The target is the sigma subunit of glutamate mutase from Actinomycetes: MNSMPGTPMPTVLVTGTSSDAHTWNLVYLQLLLEEWGHEVTNLGPCAPDDLVMGSAVELRPDLIVVSSVNGHGHQDGLRLVQVLRARPELAGTTIVIGGKLGTDGLRNVGQVRRLLAAGYDGVFDDGDVNAFRDMLARPPARAVS

The starting design is a minibinder of 63 residues: SEEELEKLVKRIVKEIVSENRDKIREMYLKDTGGDEASFEKFIKRFKKVFEIVIKPEFLKLLQ

Modelled complex:
């Protein structure tokens, strides 16, 4: 049960946002997740909202990680999560957003609050990888029943 | 051609990795507690995965 007891969210969808062309941060994130025992599908940079939604509905991942480092992550993130949370197939899916895991991405409290209110289960700023890893080890926020 | 696309992708990935190698190493060692040997394995896998992830963007250029 290595994929279940030690990794509550074994299947992860990683994606950039539609306006973010940065790629190496997505690859870095994928490799960390794989090193920690997750199965990762990576949609890459410049992923349109419909691609992300369609892939998520088909894959039914335990976790969706949205990564944005271009400064538009708040606006793109709000739009994407509205599309994802409109899908009943994803009602139990944990969805988080982060920028520059391990870098100096700064966000104000108002942006974090709006992202959480829109449907994200977590916002990971400035690359505090320990907080992200701790979340992965805990029971998912949206466990059905 | 497909061969020319693969050469272009490999060249671009090599340049990006070379330009960001020190930053990636610093992040990796901090985030994982790894050592130089584990980083060398990590960065080899990083290049391979990077080529896979970015290739669809370059395939659009052939459309």
């Amino acid at each position: 049960m290595n994929s279940m007891p030690g990794t509550p969210m074994p299947t992860v969808l990683v994606t950039g946002t539609s306006s973010d062309a940065h790629t190496w941060n997505l690859v870095y994130l994928q490799l960390l997740l794989e090193e920690w025992g997750h199965e990762v599908t990576n949609l890459g940079p410049c992923a349109p909202d419909d691609l992300v939604m369609g892939s998520a509905v088909e894959l039914r991942p335990d976790l969706i990680v949205v990564s944005s480092v271009n400064g538009h992550g708040h606006q793109d993130g709000l739009r994407l999560v509205q599309v994802l949370r409109a899908r009943p197939e994803l009602a139990g899916t944990t969805i988080v957003i982060g920028g520059k895991l391990g870098t100096d991405g700064l966000r104000n409290v108002g942006q974090v609050r709006r992202l959480l209110a829109a449907g994200y289960d977590g916002v990971f700023d400035d690359g505090d990888v320990n907080a992200f890893r701790d979340m992965l080890a805990r029971p998912p926020a949206r466990a059905v029943s | 051609s497909e061969e020319e696309l693969e050469k272009l992708v490999k060249r671009i990935v090599k340049e990006i990795v070379s330009e960001n190698r020190d930053k990636i190493r610093e992040m990796y060692l901090k985030d994982t507690g790894g050592d130089e040997a584990s980083f060398e394995k990590f960065i080899k896998r990083f290049k391979k995965v990077f080529e896979i992830v970015i290739k669809p963007e370059f395939l659009k250029l052939l459309q």

The site centres on a target helix that displays Trp24, Val27, Tyr28 and Leu31, a largely hydrophobic strip with Thr23 in the adjoining loop. Two binder helices lie against it. The first mainly meets the target's Trp24 and Tyr28, while the second runs from its Leu31 toward its Thr23 and Asn42.

Every structure and outcome here is a computer prediction, and none is a measurement. Each trial edits the parent sequence, meaning the best design so far, and is compared with it.

## Trial 1: Tyrosine at 57

Q: The binder's Glu57, on the second helix, only grazes Pro45 and Cys46 in a target loop. What does E57Y do?

A: The ranking hardly moves, and the edit is not kept. The new ring rests against both loop residues, but that closer contact brings no clear advantage alone.

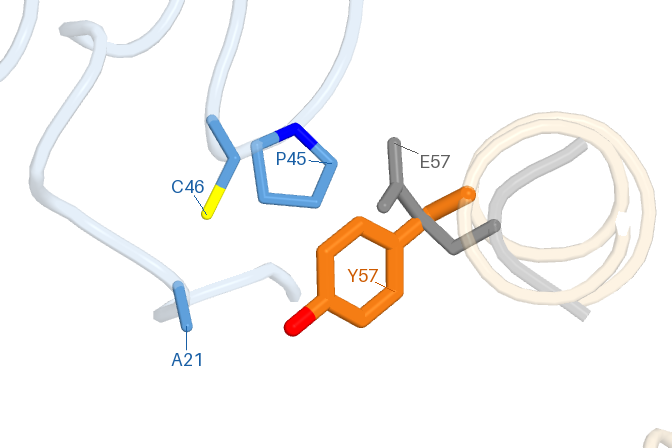
E57Y beside the target's Pro45 and Cys46, with the old side chain gray, the new one orange and target residues blue. Only one of the repeated predictions is pictured each time, with dashes for its possible hydrogen bonds; the text goes by what most predictions agree on, which may be fewer bonds.

## Trial 2: Larger side chains

Q: The binder's Asn20 brushes target Trp24, and Met27 lies against target Trp24 and Tyr28. Its Asp31 hydrogen-bonds to target Tyr28 and touches Val129, while its Val53 meets target Thr23, Val27 and Asn42. How do N20W, M27W, D31F and V53I fare together?

A: They give a large predicted loss, and the parent sequence stays. The binder can no longer be placed reliably. Three new aromatic rings may crowd the first helix's face, though no single edit can be blamed.

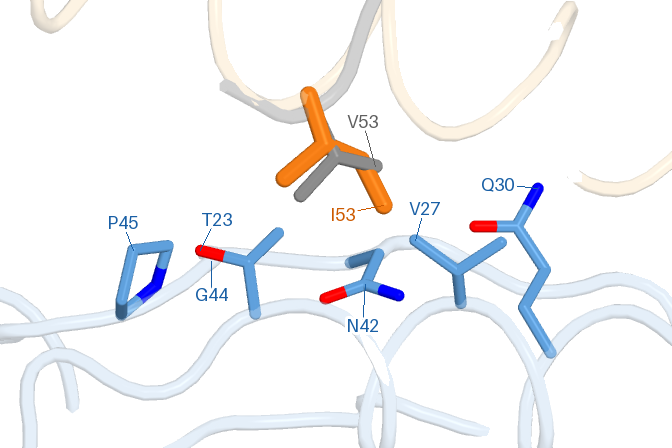
V53I among target residues including Thr23, Val27 and Asn42.

## Trial 3: Edits on both helices

Q: Binder Met27 and Asp31 both engage target Tyr28. Binder Arg45 leans on target Leu31, and Phe46 spans the target's Trp24, Val27, Tyr28 and Leu31. What follows from M27V, D31P, R45V and F46M?

A: The variant ranks far worse and is dropped. No dependable model of the complex emerges. Proline disrupts helices and valine favors them weakly, so the binder's fold may suffer along with its contacts.

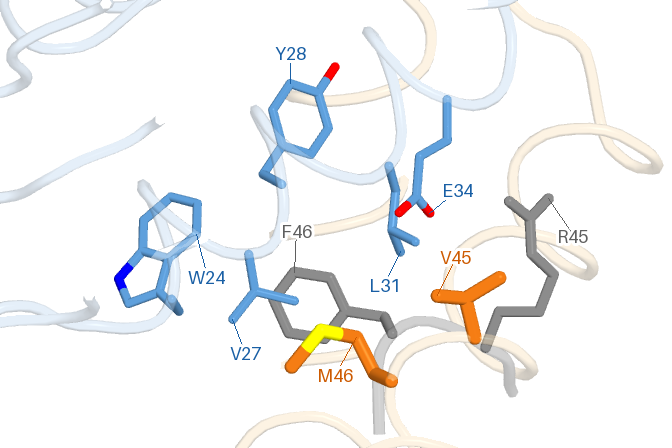
F46M and R45V, laid onto the earlier design's pose, near the target's Trp24, Val27, Tyr28, Leu31 and Glu34.

## Trial 4: Glutamate at 31

Q: Binder Asp31 hydrogen-bonds to the target's Tyr28 and sits against its Val129. What happens when D31E keeps the charge and adds a methylene?

A: Predicted affinity decreases, so aspartate remains. Glutamate makes the same contacts, which leaves the loss unexplained. Perhaps the longer, more flexible chain costs more to hold in position.

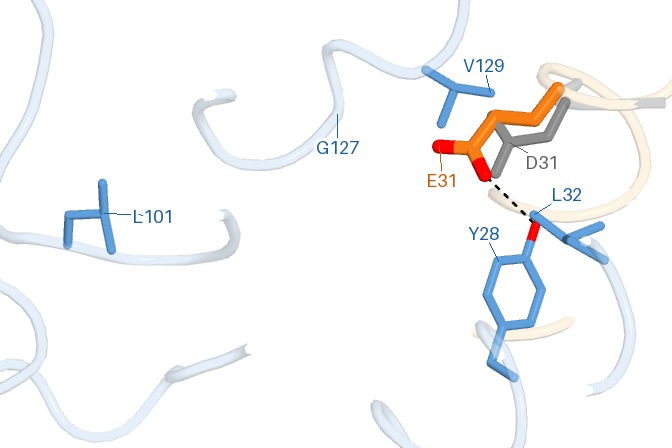
D31E near the target's Tyr28, Leu32 and Val129.

## Trial 5: Positions 5, 46, 57 and 60

Q: Binder Leu5 and Lys60 have no lasting target contact, Phe46 covers the hydrophobic strip, and Glu57 skims target Pro45 and Cys46. What comes of L5I, F46L, E57Y and K60R?

A: This is a predicted gain, and all four edits enter the parent sequence. Leu46 fits against target Tyr28 and Leu31, Tyr57 meets target Cys46, and Arg60 just reaches target Pro45, Cys46 and Leu51. Ile5 stays out of contact.

Elsewhere, binder Asn20 settles onto target Trp24 and binder Ile54 onto target Pro45, while the binder's own Tyr28 loses its hydrogen bond to target Glu35. The helices may be seating differently. E57Y alone changes little, so the other edits probably matter, but their shares cannot be separated.

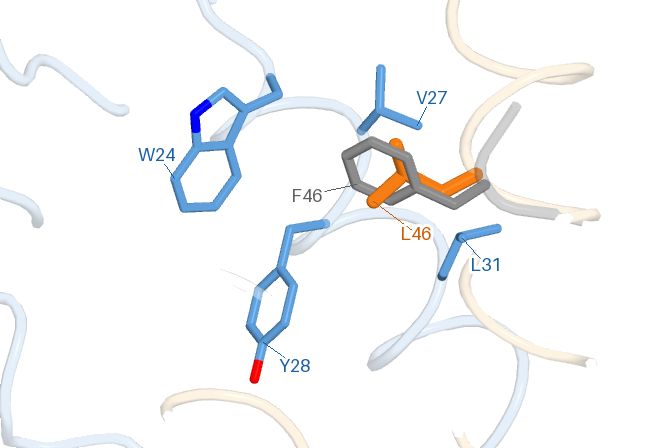
F46L facing the target's Trp24, Val27, Tyr28 and Leu31.

## Trial 6: Threonine at 16

Q: Ile16, on the binder's first helix, makes only glancing contact with target Trp24. How does I16T compare?

A: It ranks better and is carried forward. Threonine touches the tryptophan just as lightly, so the contacts offer no explanation. A smaller, more polar residue may suit this edge of the interface.

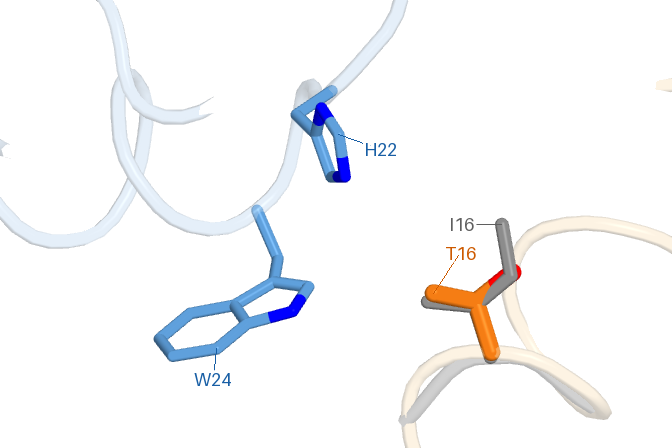
I16T near the target's His22 and Trp24.

## Trial 7: Valine at 41

Q: Lys41, on the binder's second helix, has no persistent partner on the target. Does K41V matter?

A: Predicted affinity is essentially unchanged, and lysine stays. Valine finds no partner either, which probably explains why the charge can go with so little effect.

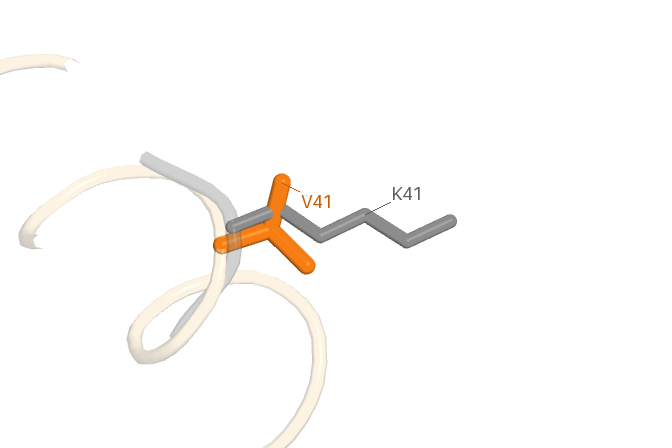
K41V, with no target residue close enough to draw.

## Trial 8: Moving charges

Q: Binder Asp31 bonds to target Tyr28, Phe42 lies on target Tyr28 and Leu31, and Ile54 touches target Thr23. In the current parent sequence, Arg60 hydrogen-bonds to the backbone of target Pro45 and Cys46. What do D31F, F42D, I54R and R60N do?

A: Predicted affinity decreases sharply, and the set is discarded. The bound arrangement is too uncertain to read. Charging two hydrophobic contact positions while replacing two hydrogen-bonding residues plausibly does harm in several places.

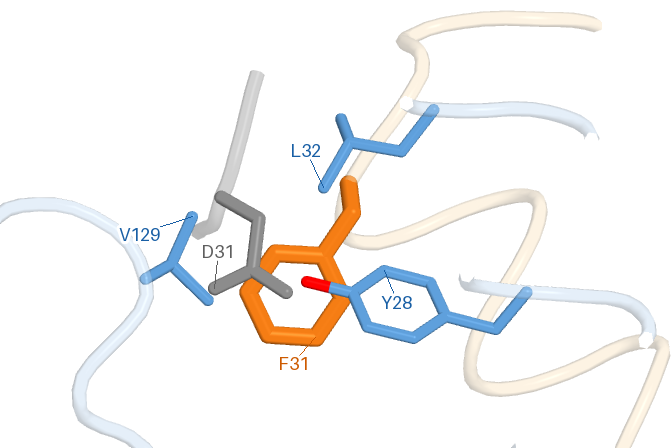
D31F beside the target's Tyr28, Leu32 and Val129.

## Trial 9: Glutamate at 52

Q: Binder Ile52 sits on the second helix without consistently touching the target. What is the effect of I52E?

A: The design ranks worse, so isoleucine is retained. Glu52 is also out of contact, and binder Thr16 now rests on target Trp24. Neither observation explains the loss, which might arise within the binder itself.

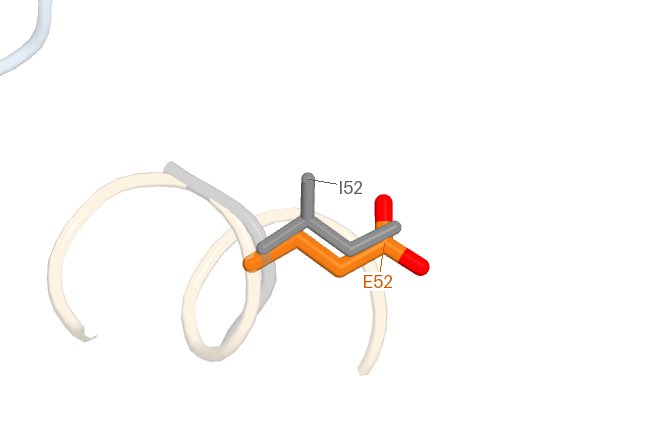
I52E, with no target residue within drawing range.

## Trial 10: Valine at 42

Q: The ring of binder Phe42 covers the target's Tyr28 and Leu31. How does F42V, smaller but still hydrophobic, perform?

A: The predicted loss is large, and phenylalanine stays. Valine scarcely reaches target Leu31 and misses its Tyr28. Binder Asn20 and Lys23 leave target Trp24, and the backbone hydrogen bond between binder Tyr28 and target Tyr28 disappears. New contacts from binder Tyr28 to target Glu35 and binder Leu46 to target Trp24 do not compensate. The ring seems to help seat both helices.

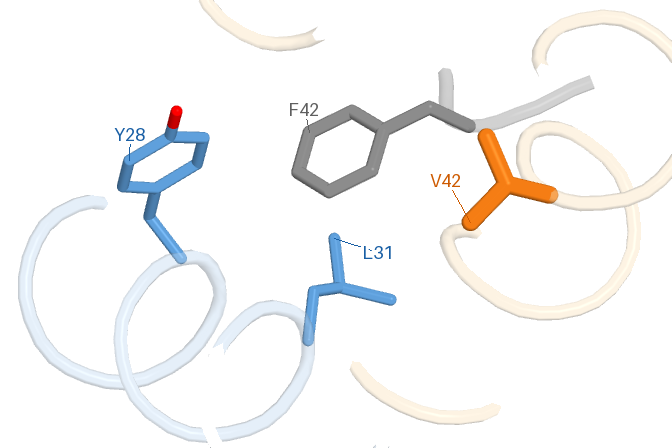
F42V opposite the target's Tyr28 and Leu31.

## Trial 11: Alanine at 62

Q: Leu62, near the binder's C-terminus, makes no regular contact with the target. What does L62A change?

A: The ranking stays about level, and the parent sequence stands. Alanine is likewise out of contact, suggesting that this side chain contributes little to the interface.

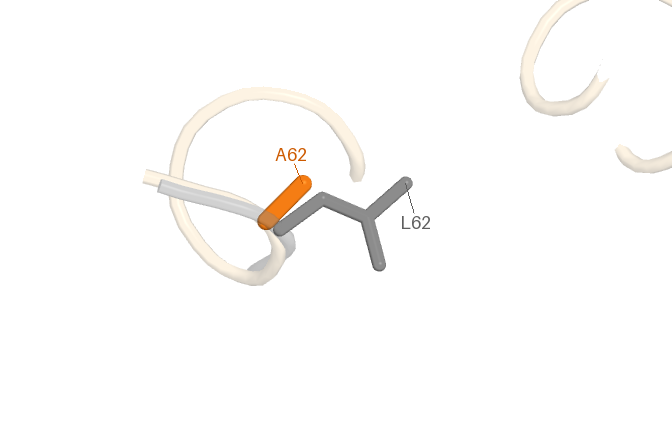
L62A, with no target residue near enough to show.

## Trial 12: Serine at 31

Q: Binder Asp31 pairs a hydrogen bond to target Tyr28 with contact to target Val129. What happens with the shorter, neutral side chain of D31S?

A: A predicted loss follows, and the edit is left behind. Serine keeps the hydrogen bond but loses the valine contact. Since glutamate keeps both and also ranks worse, aspartate's particular reach and geometry appear to matter.

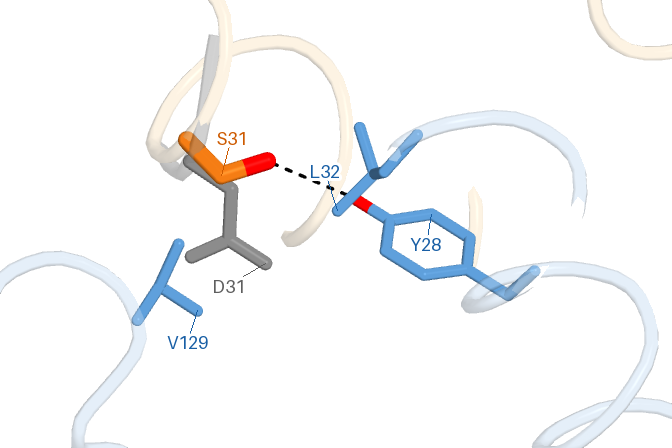
D31S with the target's Tyr28, Leu32 and Val129.

## Trial 13: Positions 24, 50, 54 and 57

Q: Binder Ile24 contacts target Trp24 and Tyr28, and Phe50 covers target Thr23, Trp24 and Val27. Binder Ile54 meets target Thr23, and Tyr57 lies on target Pro45 and Cys46. Where do I24Y, F50L, I54S and Y57P leave the design?

A: It ranks far worse, and none of the edits is kept. Tyr24 retains only target Trp24, Leu50 retains only target Val27, and Ser54 and Pro57 disengage. Binder Leu46 and Val53 also lose packing, although binder Tyr28 regains its bond to target Glu35. Thinner hydrophobic coverage and a proline in the helix are both likely contributors.

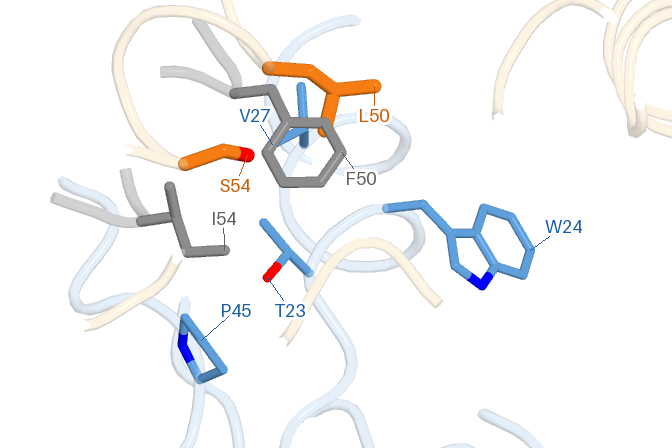
F50L and I54S near the target's Thr23, Trp24, Val27 and Pro45.

## Trial 14: Tyrosine at 16

Q: Binder Thr16 lightly brushes target Trp24. What does T16Y bring?

A: Predicted affinity decreases steeply, so threonine remains. Tyrosine both presses against the tryptophan and hydrogen-bonds to it, but binder Asn20 loses its contact there. Bulk may disturb the neighboring fit, consistent with threonine also outranking isoleucine. A residue can gain contacts while the whole design fares worse.

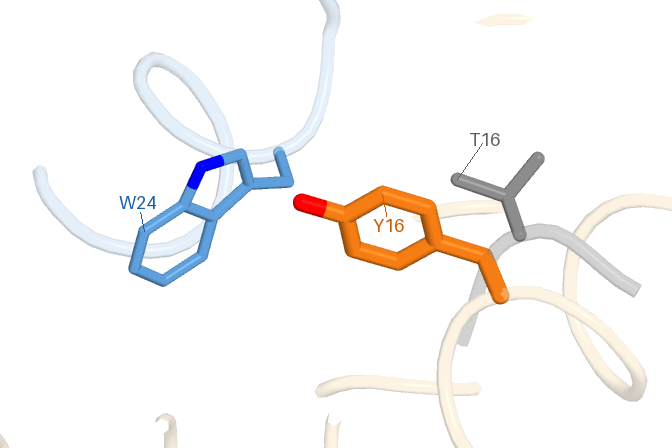
T16Y next to the target's Trp24.

## Trial 15: Glutamate at 60

Q: Binder Arg60 hydrogen-bonds to the backbone of the target's Pro45 and Cys46. What happens when R60E reverses its charge?

A: The result is a large predicted loss, and arginine is kept. Glu60 has no stable contact. Binder Tyr57 comes off target Cys46 and bonds instead to the backbone of target Leu43 and Pro45. The likely problem is that glutamate, shorter and negatively charged, cannot donate hydrogen bonds to backbone carbonyls as arginine can.

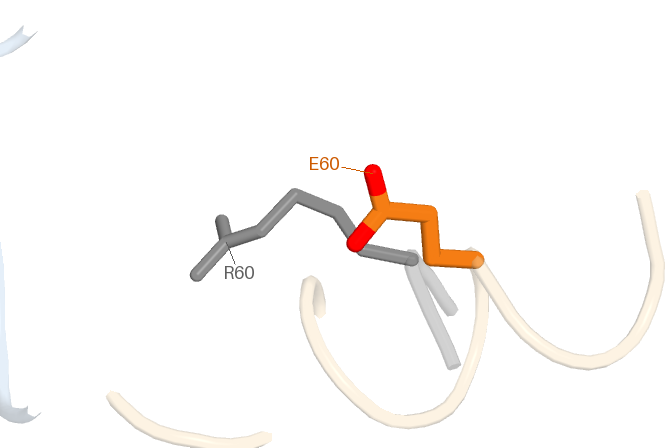
R60E, with the old binder laid onto the new pose and no target residue close enough to draw.

## Trial 16: Positions 20, 23, 42 and 60

Q: Binder Asn20 and Lys23 rest on target Trp24, Phe42 covers target Tyr28 and Leu31, and Arg60 bonds to the target loop. How do N20H, K23A, F42W and R60H fare?

A: Together they rank far worse, leaving the parent sequence unchanged. His20 and Trp42 keep their predecessors' partners, whereas Ala23 and His60 lose theirs. Those lost contacts are plausible causes, though the larger ring at 42 cannot be cleared.

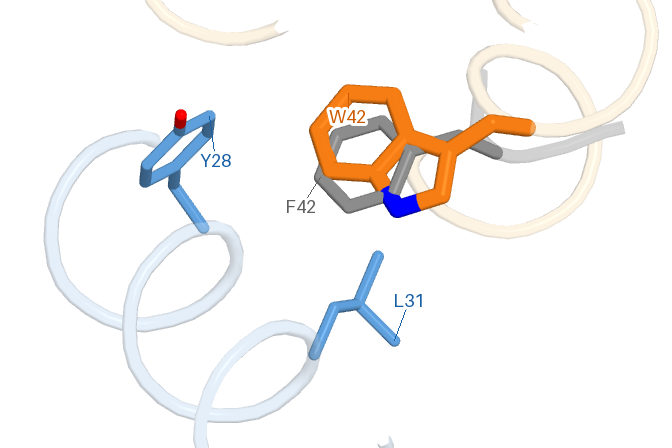
F42W against the target's Tyr28 and Leu31.

## The resulting design

The overall best comes from trial 6 and carries L5I, I16T, F46L, E57Y and K60R. It ranks far better than the start, and its interface is modelled with confidence.

Its sequence is: SEEEIEKLVKRIVKETVSENRDKIREMYLKDTGGDEASFEKFIKRLKKVFEIVIKPYFLRLLQ

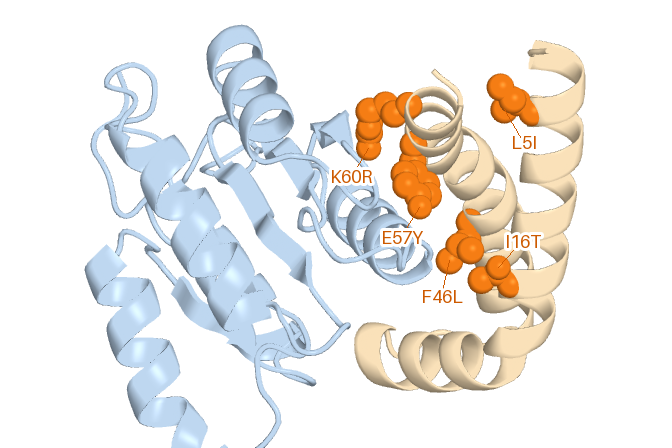
The whole final complex, with the target pale blue, the binder pale orange and side chains that differ from the start as orange spheres.

## What the target wants

The predictions favor hydrophobic coverage of the target's Trp24, Val27, Tyr28 and Leu31. The binder supplies this through Ile24, Met27, Phe42, Leu46, Val49, Phe50 and Val53, with the most direct evidence for the ring of Phe42. Around that core, binder Asn20 and Lys23 flank target Trp24, Ile54 meets target Thr23, and Arg45 forms a salt bridge with target Glu34, though none of these is tested alone.

Among the binder's polar positions, the predictions favor aspartate at 31 for target Tyr28 and Val129, and a small threonine at 16 beside target Trp24. They also favor arginine at 60 as a donor to the backbone of target Pro45 and Cys46, where binder Tyr57 also rests. They disfavor shrinking Phe42 to valine, lengthening or shortening Asp31, adding bulk at 16, and placing glutamate at 52 or 60. Less directly, the combined edits argue against prolines in the helices and charges at hydrophobic contact positions.